Nanobody variants against a bacterial gamma-butyrobetaine hydroxylase-like protein

The target, a bacterial gamma-butyrobetaine hydroxylase-like N-terminal domain-containing protein: MTTVTPSKIKLHRKSCVLEVEFGEQSYHLKAEYLRVYSPSAEVKGHGPGEEVLQLNKENVAITGIEPLGNYAIKLIYSDGHDSGIYSWGYLKELGENYEANWADYLERVEKHKTEQAEAEATKDVSAVKWVNPN

The starting binder, a 117-residue nanobody: QLQLVESGGGLVQAGGSMRLSCAASGFSDIRYMGWHRQAPGKQRELVAKIIGSTPLYDDSVKGRFTISRDNTKNTVYLQMNSLKVEDTAVYYCAAGRRPTSFGSLYWGQGTQVTVSS

Computed backbone of the complex, before any changes:
């Protein structure tokens, strides 16, 4: 059970940054980061190992913020994603771990690109049509 | 079977050092490993974690504890130096693929660390 509550939440629309302040700590969270770590079921899945890697979100903006009770906000994104409910504790975790989470996301994206390139290379070899000399 | 097995705990005098190990088996892709501790009558609390390749520490252990990960496999270490009596707790290894706020961590059975004055 967390008792952390932000002292400030401000959306910077032109820079696509959500500013969140907890006491003396201020975090500037890019929309892309928040989007790829959205706590929605579509992203985190329904159980361990079911996370869905979010790709091609570099141009996603936050277009709306809705309070949900006194415990969370919902972020509405320009790509139509609106199912992520960010608790205060989760926003603090995202802020505290920003650099580590971002580095890990980039590593996962690079691994995905490498696996996709290897699968396409294997597919190209498998798709080679043998010309029958007969 | 998914398993986390801690080792290396025991009794140590204040000011001393101790190294904990946690081996994960049955996991294919771990993006989070960490150490938590629970003193009697208290809530389990984070000590140190590693997300991907990046270590992060609770303020109470910064400069005294070092978390590291064996690149060859799913083993995390906690080097504990300059130990204090208040570091006495059961230390639990945790692993997962998602941020801890989602509650999707796997836990070991714990190893006792006792720091005597």
């Amino acid at each position: 059970m967390t008792t952390v509550t932000p002292s400030k939440i401000k959306l910077h629309r032109k820079s696509c940054v959500l500013e969140v302040e907890f006491g003396e700590q201020s975090y500037h969270l890019k929309a892309e980061y928040l989007r790829v770590y959205s706590p929605s079921a579509e992203v985190k899945g329904h159980g361990p190992g079911e996370e869905v890697l979010q790709l091609n979100k570099e141009n996603v903006a936050i277009t709306g913020i809705e309070p949900l009770g006194n415990y969370a906000i919902k972020l509405i994104y320009s790509d139509g994603h609106d199912s992520g409910i960010y608790s205060w504790g989760y926003l603090k975790e995202l802020g505290e771990n920003y650099e580590a989470n971002w580095a890990d996301y980039l590593e996962r994206v690079e691994k995905h690109k490498t696996e996709q390139a290897e699968a396409e290379a294997t597919k190209d070899v498998s798709a080679v049509k043998w010309v029958n000399p007969n | 079977q998914l398993q986390l097995v801690e080792s290396g705990g025991g009794l140590v005098q204040a000011g001393g050092s101790m190294r904990l190990s946690c081996a994960a088996s049955g996991f294919s892709d771990i993006r989070y490993m960490g150490w938590h501790r629970q003193a009697p009558g208290k809530q389990r609390e984070l000590v140190a974690k590693i997300i991907g390749s990046t270590p992060l520490y609770d303020d109470s252990v910064k400069g005294r504890f070092t978390i590291s990960r064996d690149n060859t496999k799913n083993t995390v270490y906690l080097q504990m130096n300059s130990l204090k009596v208040e570091d006495t707790a059961v230390y639990y290894c945790a692993a997962g693929r998602r941020p801890t706020s989602f509650g999707s961590l796997y836990w070991g059975q714990g190893t006792q660390v006792t720091v005597s004055s």

The site is mostly helical. One part has the target's aromatic Y37 and Y90, with P39, K44, E93 and a loop carrying P48, G49 and E51. Another runs past N97 and A100 to the charged D104, E107, R108 and K111. Residues are numbered sequentially along each chain, without an antibody scheme. All structures and outcomes here are computed, and none is measured.

Is R31K good or bad for predicted binding, given that the binder's R31, in CDR1, forms salt bridges with target D104 and E107 and lies against R108? Very bad, compared with the start. The model cannot place this variant reliably. Lysine keeps the charge, so arginine's reach and broad guanidinium group probably matter.

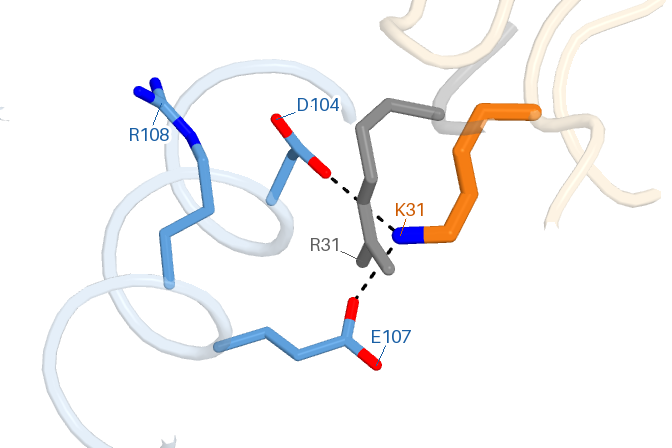
R31K with target D104, E107 and R108, showing the old side chain in gray, the new one in orange and target residues in blue. Dashes in these pictures mark polar contacts in a single prediction; the description keeps to bonds found in a majority of the models.

The binder's G52, in CDR2, only grazes target D104. After G52K, does predicted binding go down? Yes, sharply, and no trustworthy complex emerges. There may be no room for a long side chain, or the loop may need glycine's backbone freedom.

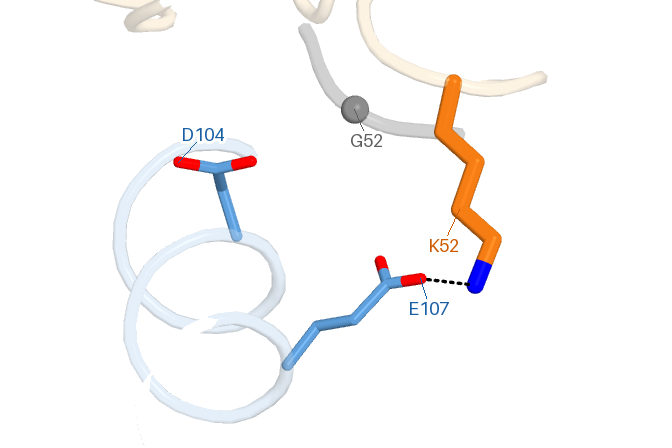
G52K with target D104 and E107.

In CDR3, the binder's S101 rests on target Y90 and hydrogen-bonds to E93 through backbone and side chain. Where does S101F stand in predicted binding? About level with the start, which is retained. Phenylalanine keeps the Y90 contact without the E93 bonds. Binder R98 gains a salt bridge to target E51 while binder P99 leaves target Y37, so gains and losses may cancel.

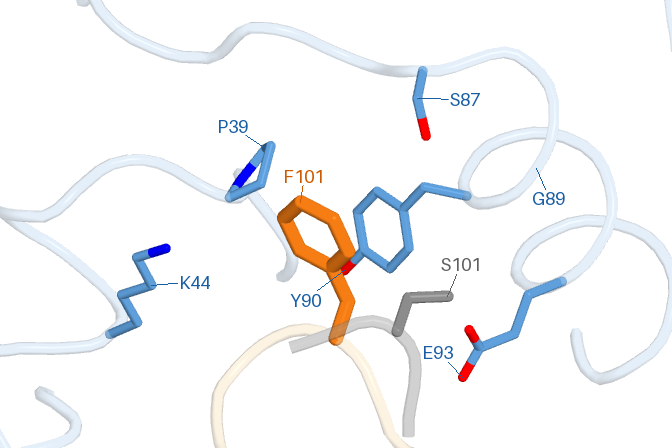
S101F with target residues including P39, K44, Y90 and E93.

The binder's I51, in CDR2, sits against target N97 and A100. Is I51T good or bad for modelled binding? Bad by a wide margin, with no dependable placement on the target. A smaller, more polar side chain probably covers this helical surface poorly.

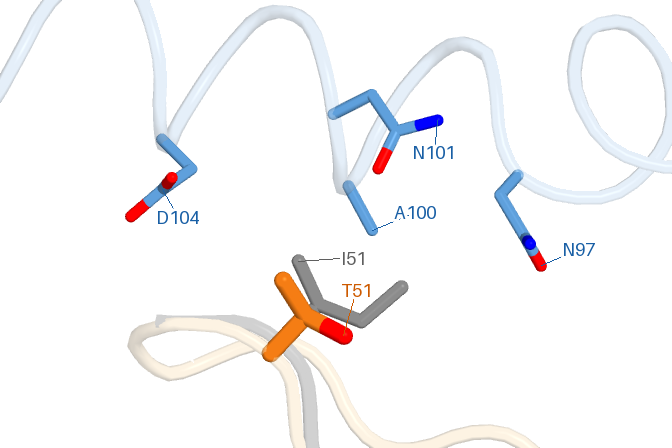
I51T laid onto the earlier design's pose, with target N97, A100, N101 and D104.

The ring of binder F102, in CDR3, touches target P39, K44 and Y90. Does F102V lower predicted binding? No, it stays about level, and the edit is not kept. Valine merely brushes target E93, but other contacts may compensate: binder L56 meets target A100, and binder T100 touches target L94 and hydrogen-bonds to Y90.

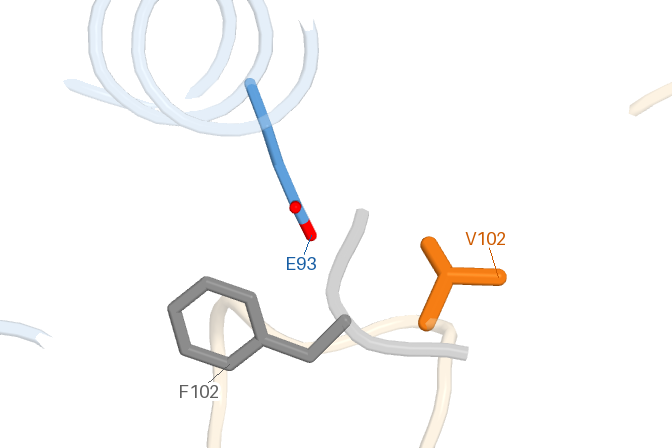
F102V with target E93, the old binder laid onto the new pose.

Where does F102L, replacing that same ring against target P39, K44 and Y90, stand in predicted binding? Ahead of the start, so it becomes the best design so far. Leucine holds on to P39 and Y90, while binder L56 gains contact with target A100 and binder T100 with target Y90. Its more compact shape may let neighboring residues settle closer.

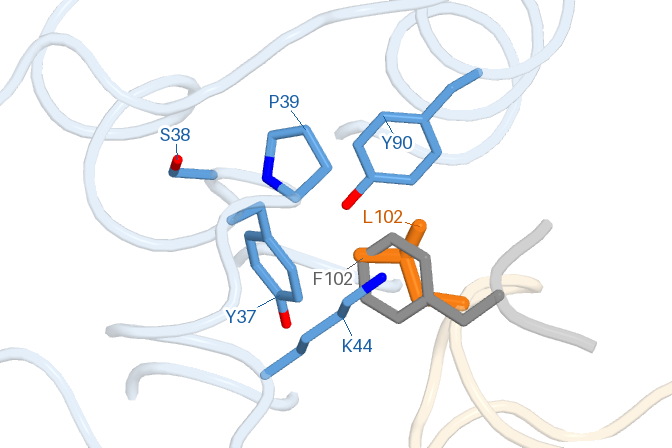
F102L with target Y37, S38, P39, K44 and Y90.

With the binder's L102 now against target P39 and Y90, is L102W good or bad for predicted binding? Bad, so leucine stays. Tryptophan reaches target K44, E51 and Y90, hydrogen-bonding to the last, and binder S101 also meets Y90. However, binder R98 loses target K44, and binder T100 loses target Y37 and Y90. The large ring seems to make its contacts at its neighbors' expense.

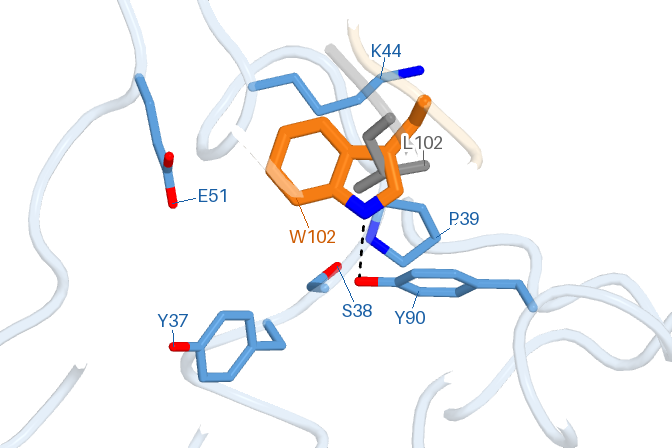
L102W with target residues including P39, K44, E51 and Y90.

Binder R31 still pairs with target D104 and E107, close to the like-charged R108. Does predicted binding fall after R31A? Yes, steeply, and the variant has no reliable bound position. Any relief from repulsion by R108 is apparently outweighed by losing the salt bridges.

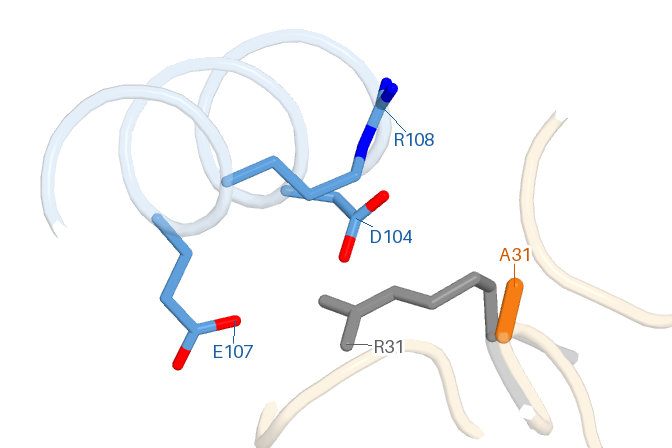
R31A laid onto the earlier design's pose, with target D104, E107 and R108.

L102I swaps the binder's leucine on target P39 and Y90 for its isomer. Where does this variant stand in modelled binding? Behind the best design so far. Isoleucine touches the same residues, so the contacts do not explain the difference.

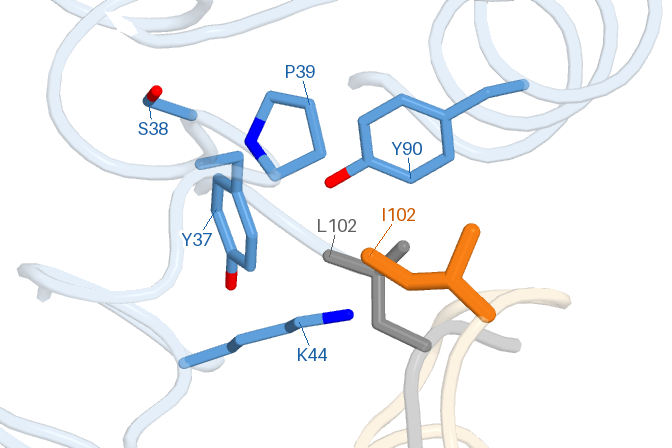
L102I with target Y37, S38, P39, K44 and Y90.

The binder's R97, in CDR3, leans on target P48. Is R97S good or bad for predicted binding? Neither, and arginine stays. Serine only skims target P48 and G49, and binder L56 loses target A100, which suggests that neither the arginine's packing nor that L56 contact contributes much.

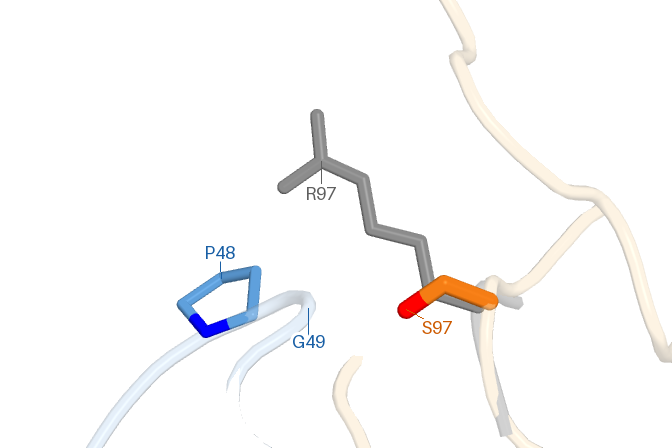
R97S with target P48 and G49.

Does predicted binding drop when I51S replaces the binder's isoleucine on target N97 and A100? Yes, a long way, and the model finds no convincing complex. As with threonine, the likely cause is lost nonpolar bulk.

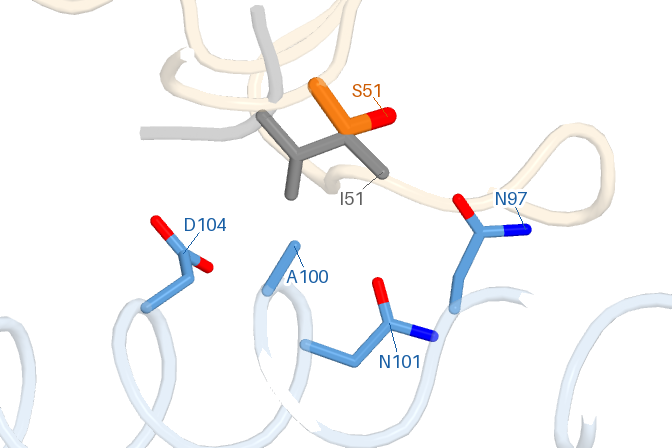
I51S with target N97, A100, N101 and D104.

The binder's P99, in CDR3, lies against target Y37. Where does P99R stand in predicted binding? Far behind the best design so far, with its placement uncertain. Proline may hold the loop in shape, and a long, charged side chain may not fit in its place.

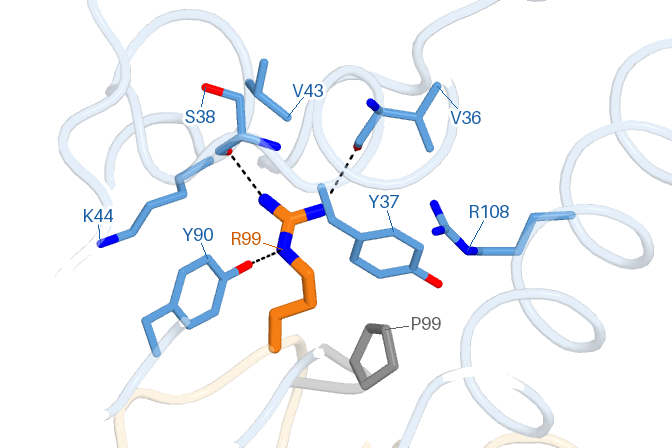
P99R with target residues including Y37, K44, Y90 and R108.

Binder T100, also in CDR3, nestles against target Y37 and Y90. Is T100S good or bad for computed binding? Bad. Serine makes only glancing contact with target Y90 and E93, suggesting that threonine's methyl group helps fill the space beside the rings.

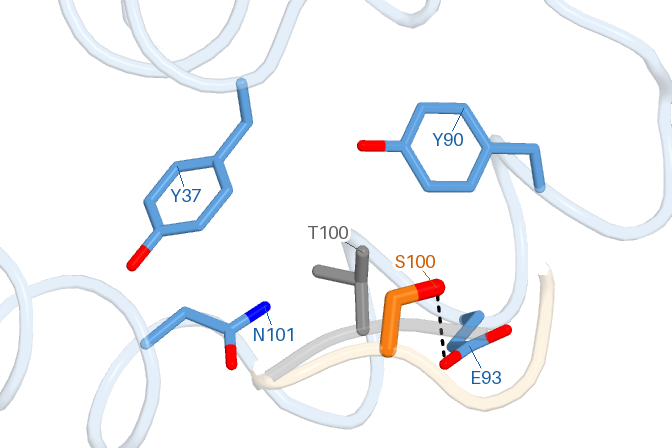
T100S with target Y37, Y90, E93 and N101.

R31G removes the binder side chain that bridges target D104 and E107 and touches R108. Does predicted binding go down? Yes, greatly, and no credible bound arrangement appears. Together with lysine and alanine, glycine points to a need for arginine itself.

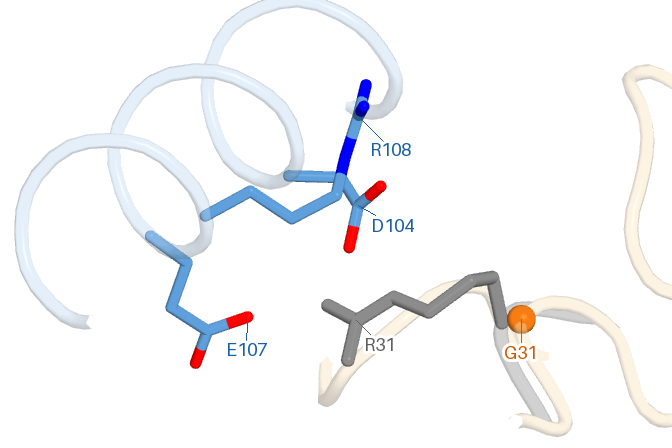
R31G laid onto the earlier design's pose, with target D104, E107 and R108.

I51V shortens the binder's isoleucine on target N97 and A100 by one carbon. Where does it stand in predicted binding? Far behind the best design so far, and it cannot be placed with confidence. Valine is still nonpolar, so polarity alone cannot explain the results here, and isoleucine's full length probably matters.

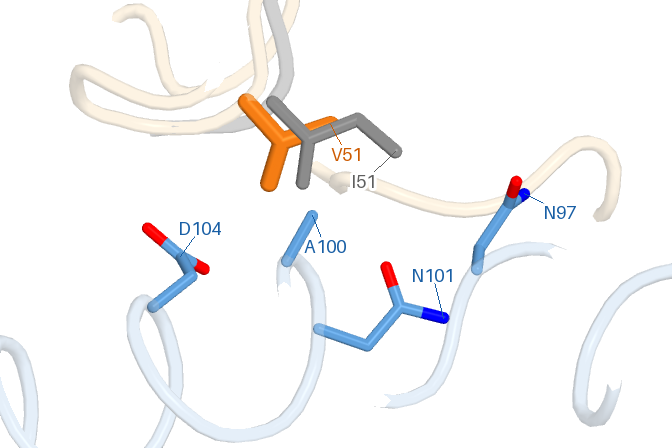
I51V with target N97, A100, N101 and D104.

The binder's S53, in CDR2, hydrogen-bonds to target E107. Is S53R good or bad for predicted binding? Good, making F102L+S53R the best design so far. Arginine lies along E107 and forms a salt bridge with it, although binder L56 loses target A100. Charge pairing with added packing likely suits this acidic patch better than a hydroxyl does.

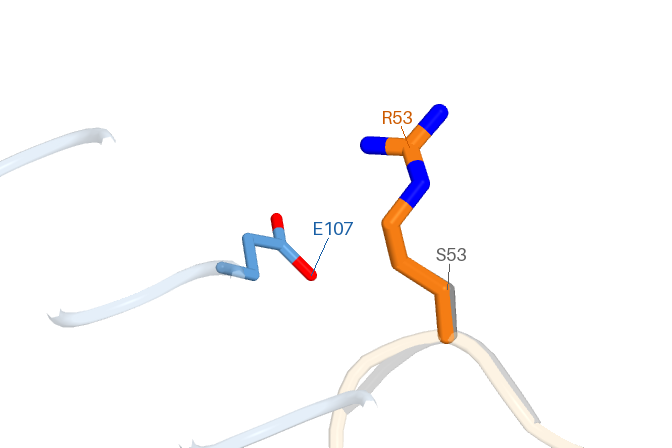
S53R with target E107.

Does modelled binding decline when T100V replaces the binder's threonine against target Y37 and Y90? Yes, it does. Valine still touches both rings, so the packing contacts leave the decline unexplained. Threonine's hydroxyl, which hydrogen-bonds to the target in some of the models, may matter alongside its methyl group.

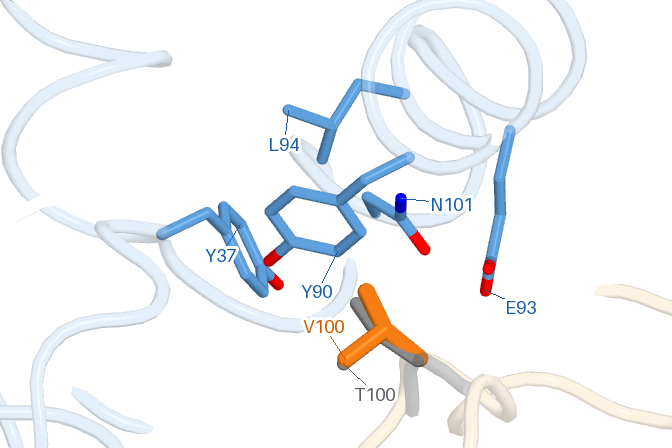
T100V with target Y37, Y90, E93, L94 and N101.

The binder's R98, in CDR3, touches target K44 and E51 and hydrogen-bonds to the K44 backbone. Where does R98Y stand in predicted binding? Far ahead of the best design so far, and the edit is kept. Tyrosine rests against target Y37 and E51, and binder T100 gains a hydrogen bond to target Y90. Aromatic packing, perhaps with less positive charge beside K44, seems to more than repay the lost backbone bond.

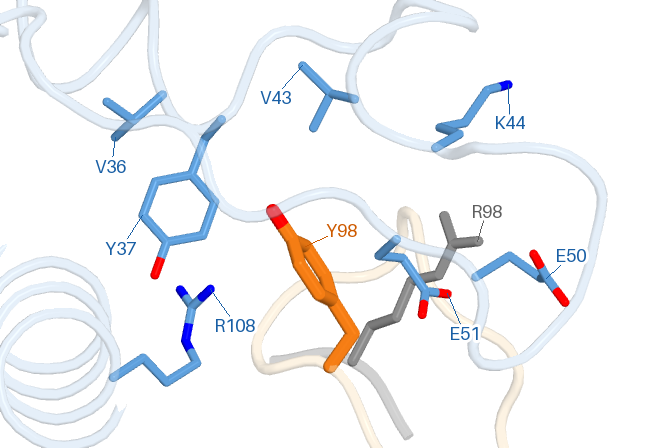
R98Y with target residues including Y37, K44 and E51.

The best design overall is S53R+R98Y+F102L, with a confidently modelled interface and far better predicted binding than the start: QLQLVESGGGLVQAGGSMRLSCAASGFSDIRYMGWHRQAPGKQRELVAKIIGRTPLYDDSVKGRFTISRDNTKNTVYLQMNSLKVEDTAVYYCAAGRYPTSLGSLYWGQGTQVTVSS

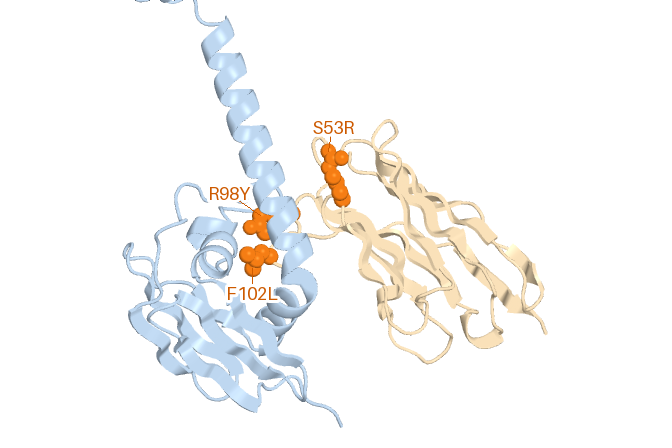
The whole final complex, with the target in pale blue, the binder in pale orange and the side chains of S53R+R98Y+F102L as orange spheres.

What does this target want from a binder? Along its charged helix, the predictions favor arginine at binder position 31, paired with target D104 and E107, and at 53, paired with E107. Between them they favor a full-length isoleucine at 51, against target N97 and A100, and glycine over lysine at 52.

Around target Y37 and Y90, they favor a closely fitted CDR3: tyrosine at 98, proline at 99, threonine at 100 and leucine at 102. Binder positions 97 and 101 look more tolerant, though each has only one substitution to judge by.

The predictions argue against shrinking the binder's R31 or I51, putting long positive side chains at 52 or 99, and enlarging 102 to tryptophan. They also caution against treating similar residues as interchangeable, since R31K, I51V, T100S, T100V and L102I all lower predicted binding.